Student: We have a TPM domain-containing protein from Mycobacterium, possibly just one domain of it, and an antibody Fv.

The target sequence is: MLSPDERREVERALAALRDGRGIRLWVVYVKDFGGLKPFRWAEDTMRANGFGETDAILAVATEDRTFSFRVPGAAINGTGIDVETIRRDGIGPAVARREWPRAAIAAARGLNMTPG

The starting antibody is: VH: QVQLQQSDAELVKPGASVKISCKASGYPVTKYYIHWVKQKPEQGLEWIGYILPKNGNTKYNEKFKGKATLTADKSSSTAYMQLNSLTSEDSAVYFCKMSYQAYWGQGTTLTVSS VL: DIVMTQSQKFMSTSLGNRVSVTCKASQNVYYFLAWFQQKPGQSPKTLIYSASKRASGVPDRFTGSGSGTDFTLTINNVQSEDLAEYFCQQAFSETLTFGGGTKLEIK

A model of the two together, with the target as the first chain:
């Protein structure tokens, strides 16, 4: 689980993303996805919680070391943000190493990057 | 295009204080962290701290606690760094930068001379 | 804090050559790594962000590579205007840290 310091760091990263991009990133840690594929679990969760056009989710199954990172196209349209880079080079490596707060920070930092 | 415009060079006496400004244009700077960096000719770049102008939240490098005070005026899109109790060790070029990787101010040279 | 190390403090080369500047992070910074160029008397200018992406207006002879803890800035076909100091910076932590710099001299 996250230490108090780790949780505060994640919360600051999520706040910066809301302020910079207007994106609300929901970060959820579970033991496993209950037999569902990661994308199905995340989509079901987004639907059940009424996610709007600027709401994204990072769902992490900590025992399986799998994740789903779902970002609505409307939230990043025209920004040049490469979500696959965030998955492959940020979130994936962190999840593989069981670095749970770093997975969330990588997601938020990646969404808040301004291509230069 | 974002630009960070810093105040002019300062020549001051030891013991004085100085306030350096960093004004952003072309982007709503109040939503992004403004970082301050010190550069001495032989010592490279040192991170001083940041401020989020939207709410005034700050974080400081322990080395600069008590030396630097960061403030912001969101109505003018300007961040400020005050340096107190100046000594010759504070003579340096000071930069502001946005937390995004692309934007640096032009630098403000501070000379503390007896 | 994440310590950024540039083991080569000085490098010397000739026009047209290829040079590589290295940077090592004390912790995983994933792809959140930038390279800056600072010419004498000027402020730093971003060359590379996100480890490998060129900033706007940067010539394609500058390339960045690496991820995790080991990063390289490569300058192909070195030009006289490349006389500068080159710094890396991690952007993963909220606390920014910088490499010590590598001065490139051109013979």
């Amino acid at each position: 689980m996250l230490s108090p310091d780790e949780r505060r760091e994640v919360e600051r990263a999520l706040a910066a993303l809301r302020d910079g991009r207007g994106i609300r990133l929901w970060v959820v840690y579970v033991k496993d996805f209950g037999g569902l594929k990661p994308f199905r679990w995340a989509e079901d969760t987004m639907r059940a919680n009424g996610f709007g056009e600027t709401d994204a989710i990072l769902a992490v199954a900590t025992e399986d070391r799998t994740f789903s990172f779902r970002v609505p196209g409307a939230a990043i349209n025209g920004t040049g943000i490469d979500v696959e880079t965030i998955r492959r080079d940020g979130i994936g490596p962190a999840v593989a190493r069981r670095e749970w707060p770093r997975a969330a920070i990588a997601a938020a930092r990646g969404l808040n990057m301004t291509p230069g | 295009q974002v630009q960070l415009q810093q105040s002019d060079a300062e020549l001051v006496k030891p013991g004085a204080s100085v306030k350096i400004s960093c004004k952003a244009s072309g982007y709503p700077v109040t939503k992004y962290y403004i970082h301050w960096v010190k550069q001495k000719p032989e010592q490279g770049l040192e991170w001083i701290g940041y401020i989020l102008p939207k709410n005034g939240n700050t974080k400081y490098n322990e080395k600069f606690k008590g030396k630097a005070t960061l403030t912001a005026d969101k109505s003018s899109s300007t961040a400020y760094m005050q340096l107190n109790s100046l000594t010759s060790e504070d003579s340096a070029v000071y930069f502001c930068k946005m937390s995004y990787q692309a934007y640096w101010g032009q630098g403000t040279t501070l000379t503390v001379s007896s | 804090d994440i310590v950024m190390t540039q083991s080569q403090k000085f490098m010397s080369t000739s026009l047209g050559n290829r040079v590589s500047v290295t940077c090592k992070a004390s912790q995983n910074v994933y792809y959140f790594l930038a390279w800056f160029q600072q010419k004498p008397g000027q402020s730093p200018k971003t060359l590379i962000y996100s480890a490998s992406k060129r900033a706007s207006g940067v010539p394609d002879r500058f390339t960045g590579s690496g991820s995790g803890t080991d990063f390289t800035l490569t300058i192909n076909n070195v030009q006289s205007e490349d006389l500068a100091e080159y710094f890396c910076q991690q952007a993963f932590s909220e606390t920014l840290t910088f490499g010590g710099g590598t001065k490139l001299e051109i013979k």

Where do they meet?

Tutor: On a largely helical surface that includes target residues Arg12, Asp19 and Arg102, along with the tail from Met113 to Gly116. H: and L: mark the antibody's heavy and light chains, each numbered sequentially, and unprefixed residues are the target's. All the structures and binding effects we discuss are computed predictions, not measurements.

Student: What does L:Tyr30 to His do?

Tutor: The modelled interaction gets much weaker. In CDR-L1, the tyrosine lies against Gly90, Pro93, Ala94 and Arg102 and hydrogen-bonds to Glu99. Histidine yields no reliable pose, perhaps because its smaller, more polar ring cannot do both jobs.

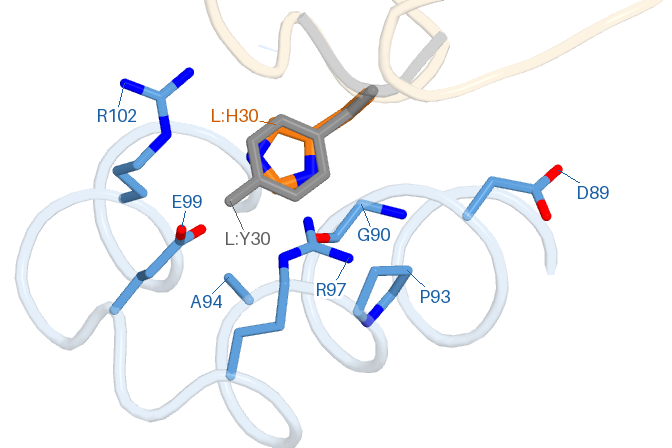
L:Tyr30 to His near Pro93, Glu99 and Arg102, with the old side chain gray, the new one orange and target residues blue. Each close-up shows one of several predicted models, with close polar atoms joined by dashes; the text follows the consensus of the predictions, so the two can differ.

Student: And L:Ser93 to Trp?

Tutor: Predicted binding stays about the same. This CDR-L3 serine only grazes Arg109, while tryptophan rests against Arg102. The added contact brings no clear benefit, so we keep the starting sequence as the working design.

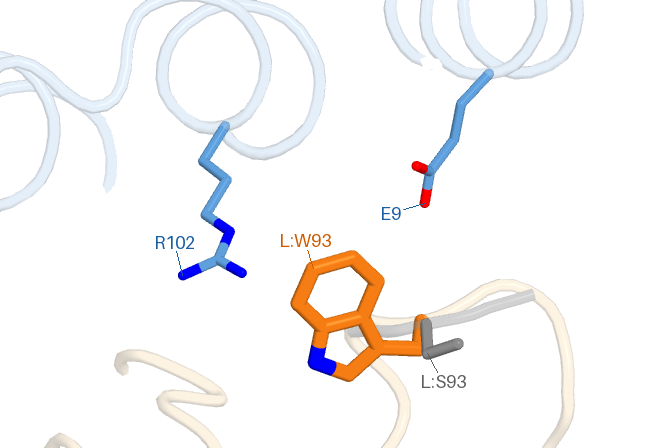
L:Ser93 to Trp, with Glu9 and Arg102.

Student: How about H:Tyr33 to Phe?

Tutor: That is expected to help, and it enters the working design. Either ring contacts Ala16 from CDR-H1, and a nonpolar methyl group may suit the ring without a hydroxyl. Nearby, H:Asn55 gains a hydrogen bond to Asp19 while H:Lys54 loses its salt bridge there, so the cause is hard to isolate.

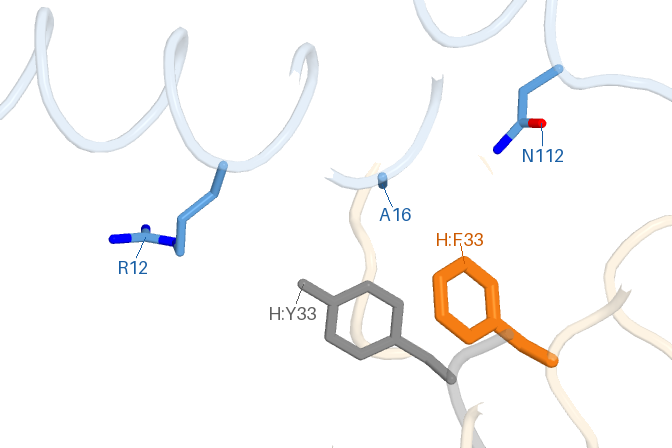
H:Tyr33 to Phe, with Arg12, Ala16 and Asn112.

Student: What happens with L:Tyr30 to Gly?

Tutor: The modelled interaction weakens sharply, and the antibody cannot be placed with confidence. Glycine has nothing to cover the Pro93 patch or reach Glu99, and it may also loosen the loop.

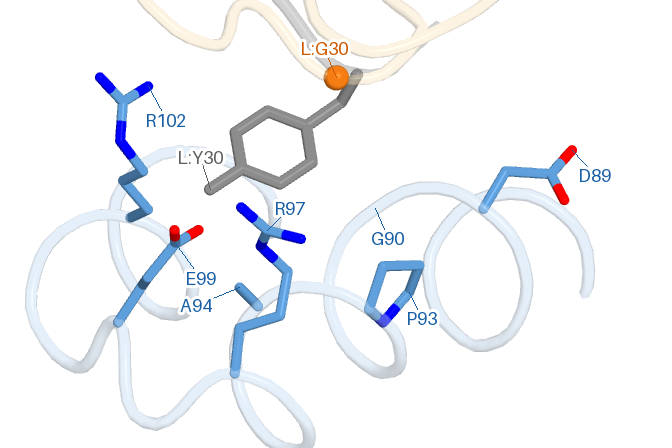
L:Tyr30 to Gly, with Gly90, Pro93, Ala94, Glu99 and Arg102.

Student: What about H:Lys31 to Tyr?

Tutor: It is expected to hurt badly. This CDR-H1 lysine only brushes Gly20, yet tyrosine leaves no dependable pose. So slight a contact does not explain the loss.

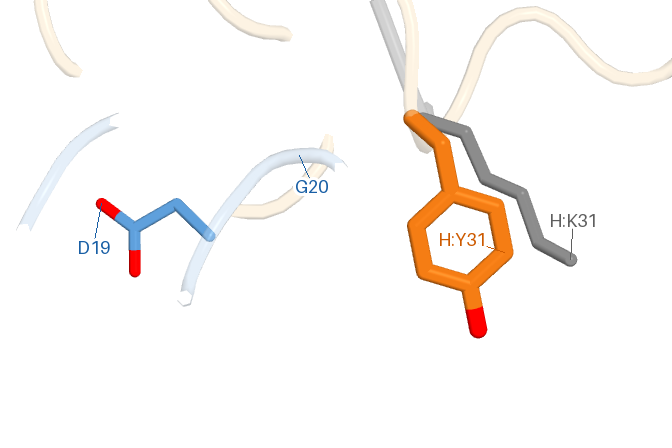
H:Lys31 to Tyr, laid onto the earlier design's pose, with Asp19 and Gly20.

Student: And its neighbor, H:Tyr32 to Ile?

Tutor: The modelled interaction gets stronger, so we carry this edit forward. The tyrosine leans on Thr114, whereas isoleucine makes no lasting target contact. Removing the ring might let the loop or the target's tail settle better, but the contacts alone do not account for the gain.

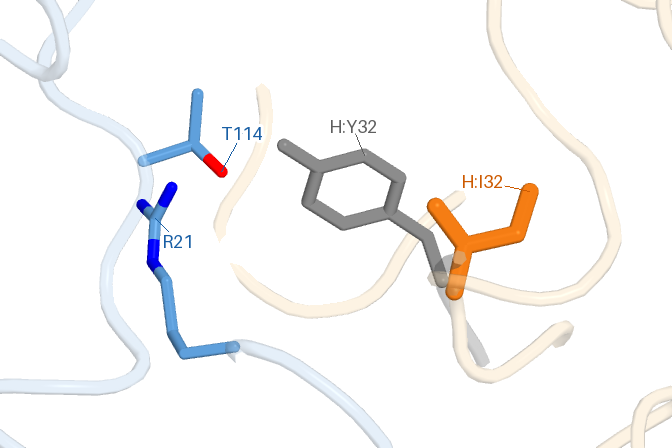
H:Tyr32 to Ile, with Arg21 and Thr114.

Student: What comes of L:Ser50 to Ala?

Tutor: There is little predicted change. In CDR-L2, serine hardly reaches Met113; alanine sits against it, and L:Tyr31 now does too. A methyl group is a reasonable partner for methionine, but without a clear advantage the serine stays.

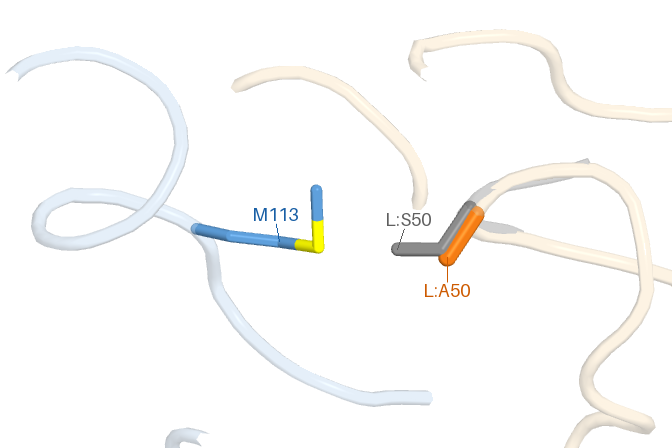
L:Ser50 to Ala, with Met113.

Student: Suppose we combine H:Lys54 to Gly, L:Tyr30 to Phe and L:Tyr31 to Phe?

Tutor: Together they are expected to hurt a great deal. Glycine gives up the CDR-H2 lysine's contact with Asp19. L:Phe30 keeps the ring contacts but has no hydroxyl for Glu99. L:Phe31 still covers Thr85, Ile86, Asp89 and Gly90, and adds Met113. The lost contacts are plausible causes, but this design cannot separate them.

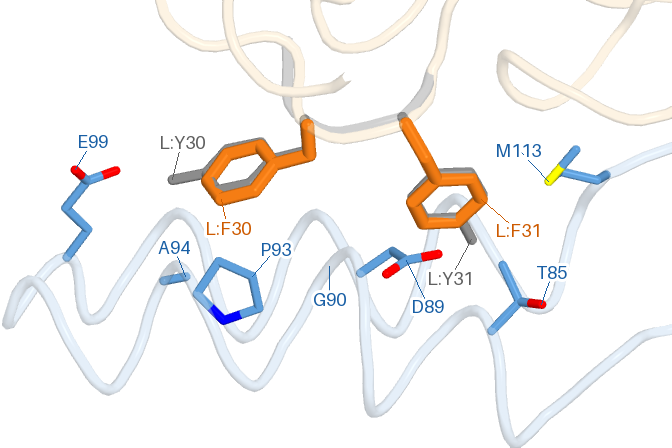
L:Tyr30 to Phe and L:Tyr31 to Phe, with Thr85, Asp89, Pro93, Glu99 and Met113.

Student: What about H:Lys54 to Asn, L:Tyr49 to Asn and L:Ala91 to Tyr together?

Tutor: The modelled interaction becomes far weaker, with no trustworthy pose. Beforehand, the lysine touches Asp19, the framework tyrosine lies on Pro115 and Gly116, and the CDR-L3 alanine skims Arg109. Losing a ring at one place or crowding one into another could matter, but no single edit can be blamed.

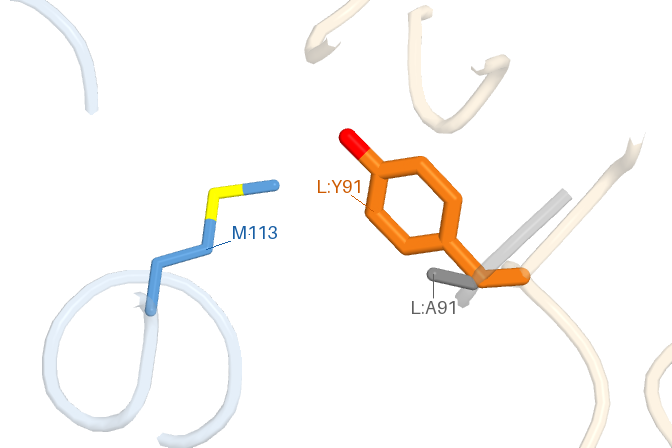
L:Ala91 to Tyr, laid onto the earlier design's pose, with Met113.

Student: And H:Lys31 to Arg, H:Tyr100 to Asp and L:Ala91 to Val?

Tutor: This set is expected to help, and all three join the working design. H:Arg31 and L:Val91 barely reach Gly20 and Arg109 respectively, like the residues they replace. In CDR-H3, the tyrosine by now only grazes Arg109 and Asn112, whereas aspartate nestles against Thr114 with backbone and side-chain hydrogen bonds. H:Asn57 also gains a hydrogen bond to Asp19. A carboxylate suits threonine's hydroxyl, though the credit belongs to the set.

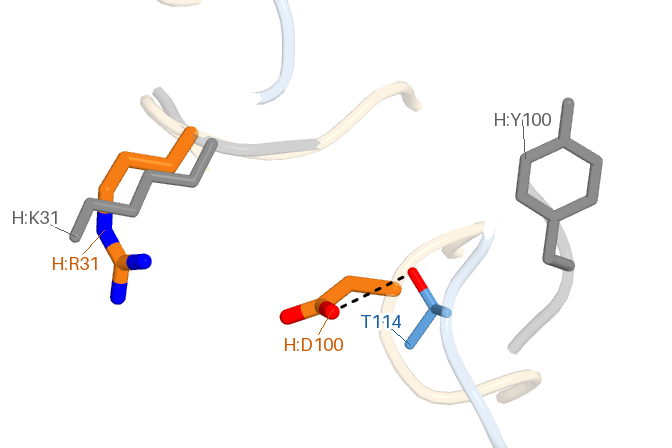
H:Tyr100 to Asp and H:Lys31 to Arg, with the old binder laid onto the new pose and Thr114 shown.

Student: What does L:Tyr49 to Ala do?

Tutor: It weakens the modelled interaction. Tyrosine covers Pro115 and Gly116 and hydrogen-bonds to the Gly116 backbone, while alanine keeps no stable contact. Aromatic rings stack well on proline, so this framework residue probably helps hold the target's tail.

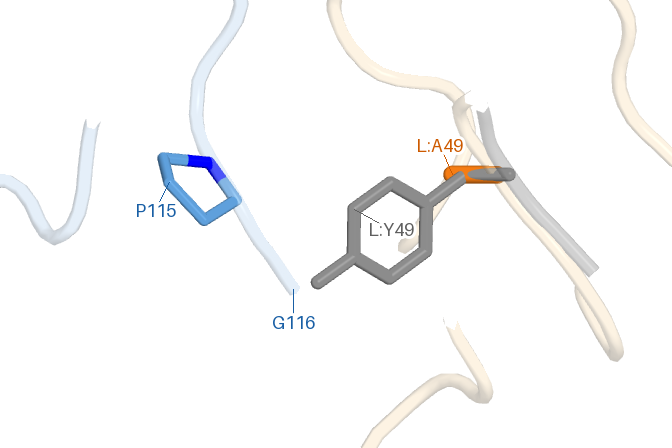
L:Tyr49 to Ala, with Pro115 and Gly116.

Student: How does L:Phe32 to Trp fare?

Tutor: The predicted effect is a large loss. This CDR-L1 phenylalanine fits against Ala106, Arg109, Gly110 and Met113, where the small alanine and glycine let a ring approach the helix closely. Tryptophan gives no convincing pose, possibly because it is too bulky.

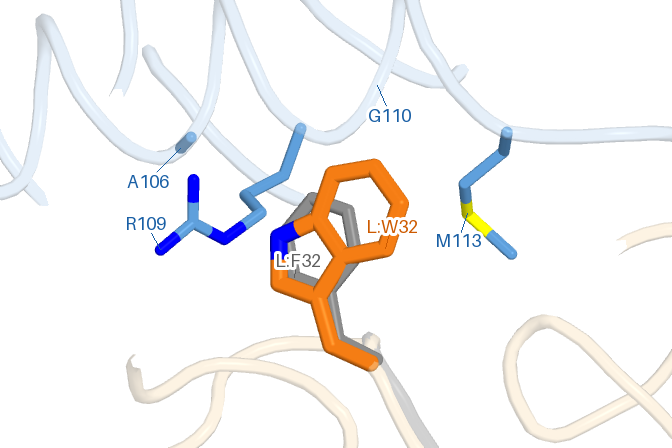
L:Phe32 to Trp, laid onto the earlier design's pose, with Ala106, Arg109, Gly110 and Met113.

Student: And L:Phe32 to Ile?

Tutor: That is also expected to hurt severely, again with no reliable pose. Isoleucine is hydrophobic, but its short, branched shape probably cannot cover the same patch. Taken with tryptophan, this suggests that both size and flatness matter.

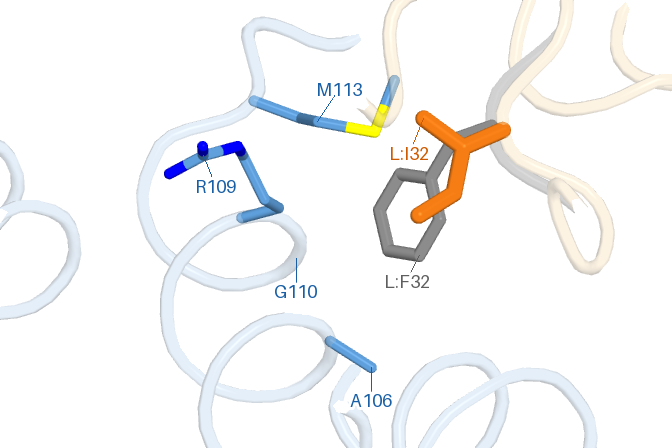
L:Phe32 to Ile, laid onto the earlier design's pose, with Ala106, Arg109, Gly110 and Met113.

Student: What about L:Tyr30 to Phe by itself?

Tutor: The modelled interaction gets weaker. The ring still meets Gly90, Pro93, Ala94 and Arg102, but the hydrogen bond to Glu99 disappears. Since phenylalanine keeps a pose where histidine and glycine do not, the ring appears to provide the fit, with the hydroxyl adding to it.

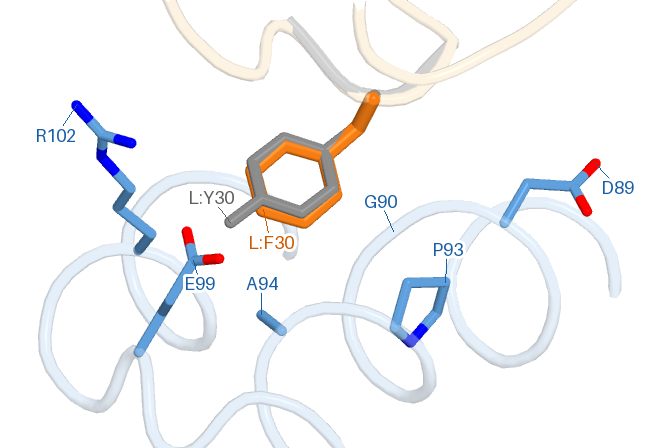
L:Tyr30 to Phe, with Gly90, Pro93, Ala94, Glu99 and Arg102.

Student: Suppose we make H:Tyr50 to Ala, L:Tyr49 to Asn and L:Ser56 to Trp?

Tutor: Predicted binding falls steeply, and the pose becomes uncertain. In the working design, H:Tyr50 in CDR-H2 brushes Ala16, L:Tyr49 holds Pro115 and Gly116, and L:Ser56 in CDR-L2 makes a backbone-to-backbone hydrogen bond with Gly116. Disturbing the tail's partners could contribute, consistent with alanine at L:49, but each edit's share is unknown.

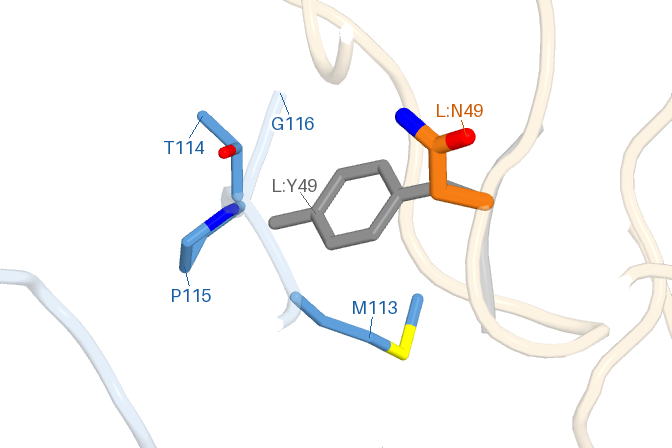
L:Tyr49 to Asn, laid onto the earlier design's pose, with Met113 through Gly116.

Student: How about H:Asn57 to Glu, H:Ser99 to Ala and L:Ser93 to Gly?

Tutor: The combination is expected to hurt. In CDR-H2, glutamate replaces a hydrogen bond to Asp19 with a nearby negative charge, which should repel it. In CDR-H3, H:Ala99 loses the serine's backbone hydrogen bond to Thr114. L:Gly93 grazes Arg109 as serine does. Either heavy-chain edit offers a plausible explanation, though neither is isolated.

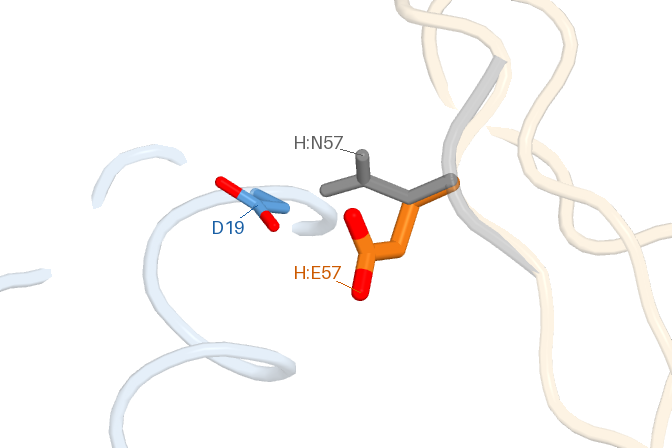
H:Asn57 to Glu, with Asp19.

Student: And L:Ala55 to Leu?

Tutor: The modelled interaction is essentially unchanged. In CDR-L2, leucine settles against Gly116, which alanine scarcely reaches, but L:Ser56 loses its backbone hydrogen bond to that residue. The two effects may cancel, and we keep alanine.

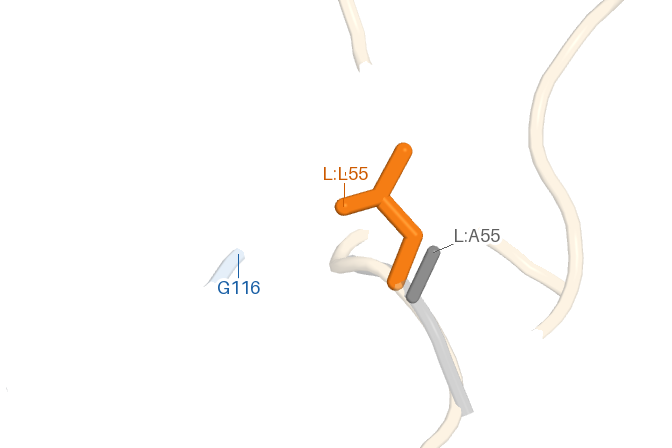
L:Ala55 to Leu, with Gly116.

Student: What happens with H:Asn57 to Asp, H:Asp100 to Phe and L:Tyr31 to Phe?

Tutor: The modelled interaction gets much weaker. H:Asp57 loses the bond to Asp19, H:Phe100 trades the Thr114 hydrogen bonds for contact with Arg109, and L:Phe31 keeps the tyrosine's contacts. H:Leu52 and H:Asn55 also let go of Asp19, and H:Phe33 leaves Gly20. H:Lys54 regains its Asp19 salt bridge and L:Asn28 makes a backbone hydrogen bond to Arg102, but these apparently do not compensate. Again, the edits cannot be judged separately.

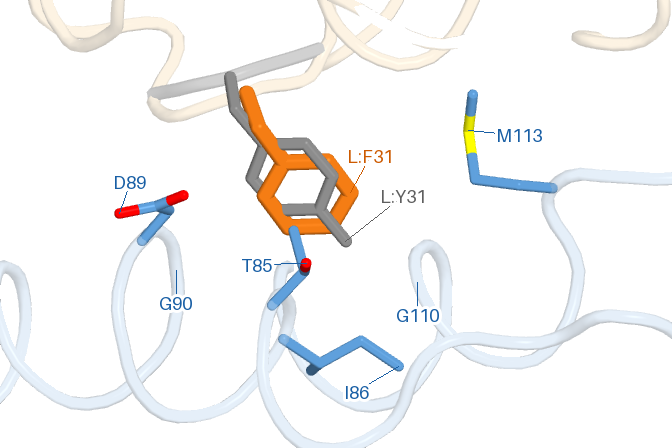
L:Tyr31 to Phe, with Thr85, Ile86, Asp89, Gly90, Gly110 and Met113.

Student: Which design comes out best overall?

Tutor: The working design, carrying H:Lys31 to Arg, H:Tyr32 to Ile, H:Tyr33 to Phe, H:Tyr100 to Asp and L:Ala91 to Val. Its predicted binding is far stronger than the start's, and its interface is modelled with confidence.

Its sequence is: VH: QVQLQQSDAELVKPGASVKISCKASGYPVTRIFIHWVKQKPEQGLEWIGYILPKNGNTKYNEKFKGKATLTADKSSSTAYMQLNSLTSEDSAVYFCKMSDQAYWGQGTTLTVSS VL: DIVMTQSQKFMSTSLGNRVSVTCKASQNVYYFLAWFQQKPGQSPKTLIYSASKRASGVPDRFTGSGSGTDFTLTINNVQSEDLAEYFCQQVFSETLTFGGGTKLEIK

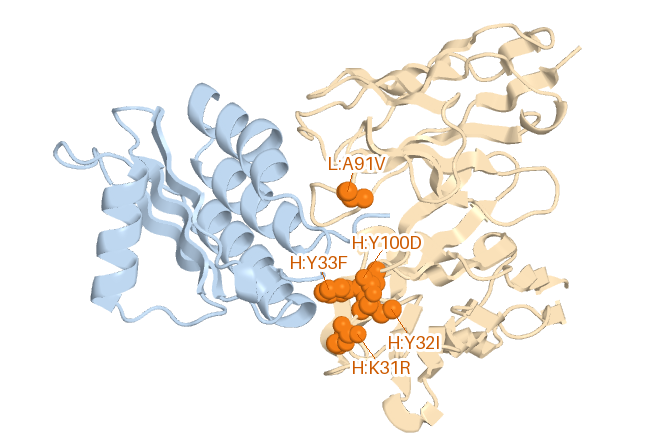
The final complex, with the target pale blue, the antibody pale orange and side chains that differ from the start as orange spheres.

Student: So what does this target want from a binder?

Tutor: The predictions favor well-fitted light-chain aromatics: tyrosine at L:30 to cover Pro93 and reach Glu99, phenylalanine at L:32 against Ala106 and Gly110, and tyrosine at L:49 on Pro115 and Gly116. L:Tyr31 and L:Phe92 extend that surface, while L:Glu94 pairs with Arg12 and L:Lys53 with Asp82, though none of these four is tested alone.

On the heavy chain, they favor phenylalanine at H:33 and isoleucine at H:32 over tyrosine. The best model also has neutral hydrogen-bond donors, H:Asn55 and H:Asn57, facing Asp19, and small polar residues, H:Ser99 and H:Asp100, holding Thr114.

They argue against replacing the rings at L:30, L:32 and L:49, against tyrosine at H:31 and, more tentatively, against acidic side chains beside Asp19. Extra contact at L:50, L:55 or L:93 brings no clear predicted gain, so preserving the fitted rings and their polar partners comes first.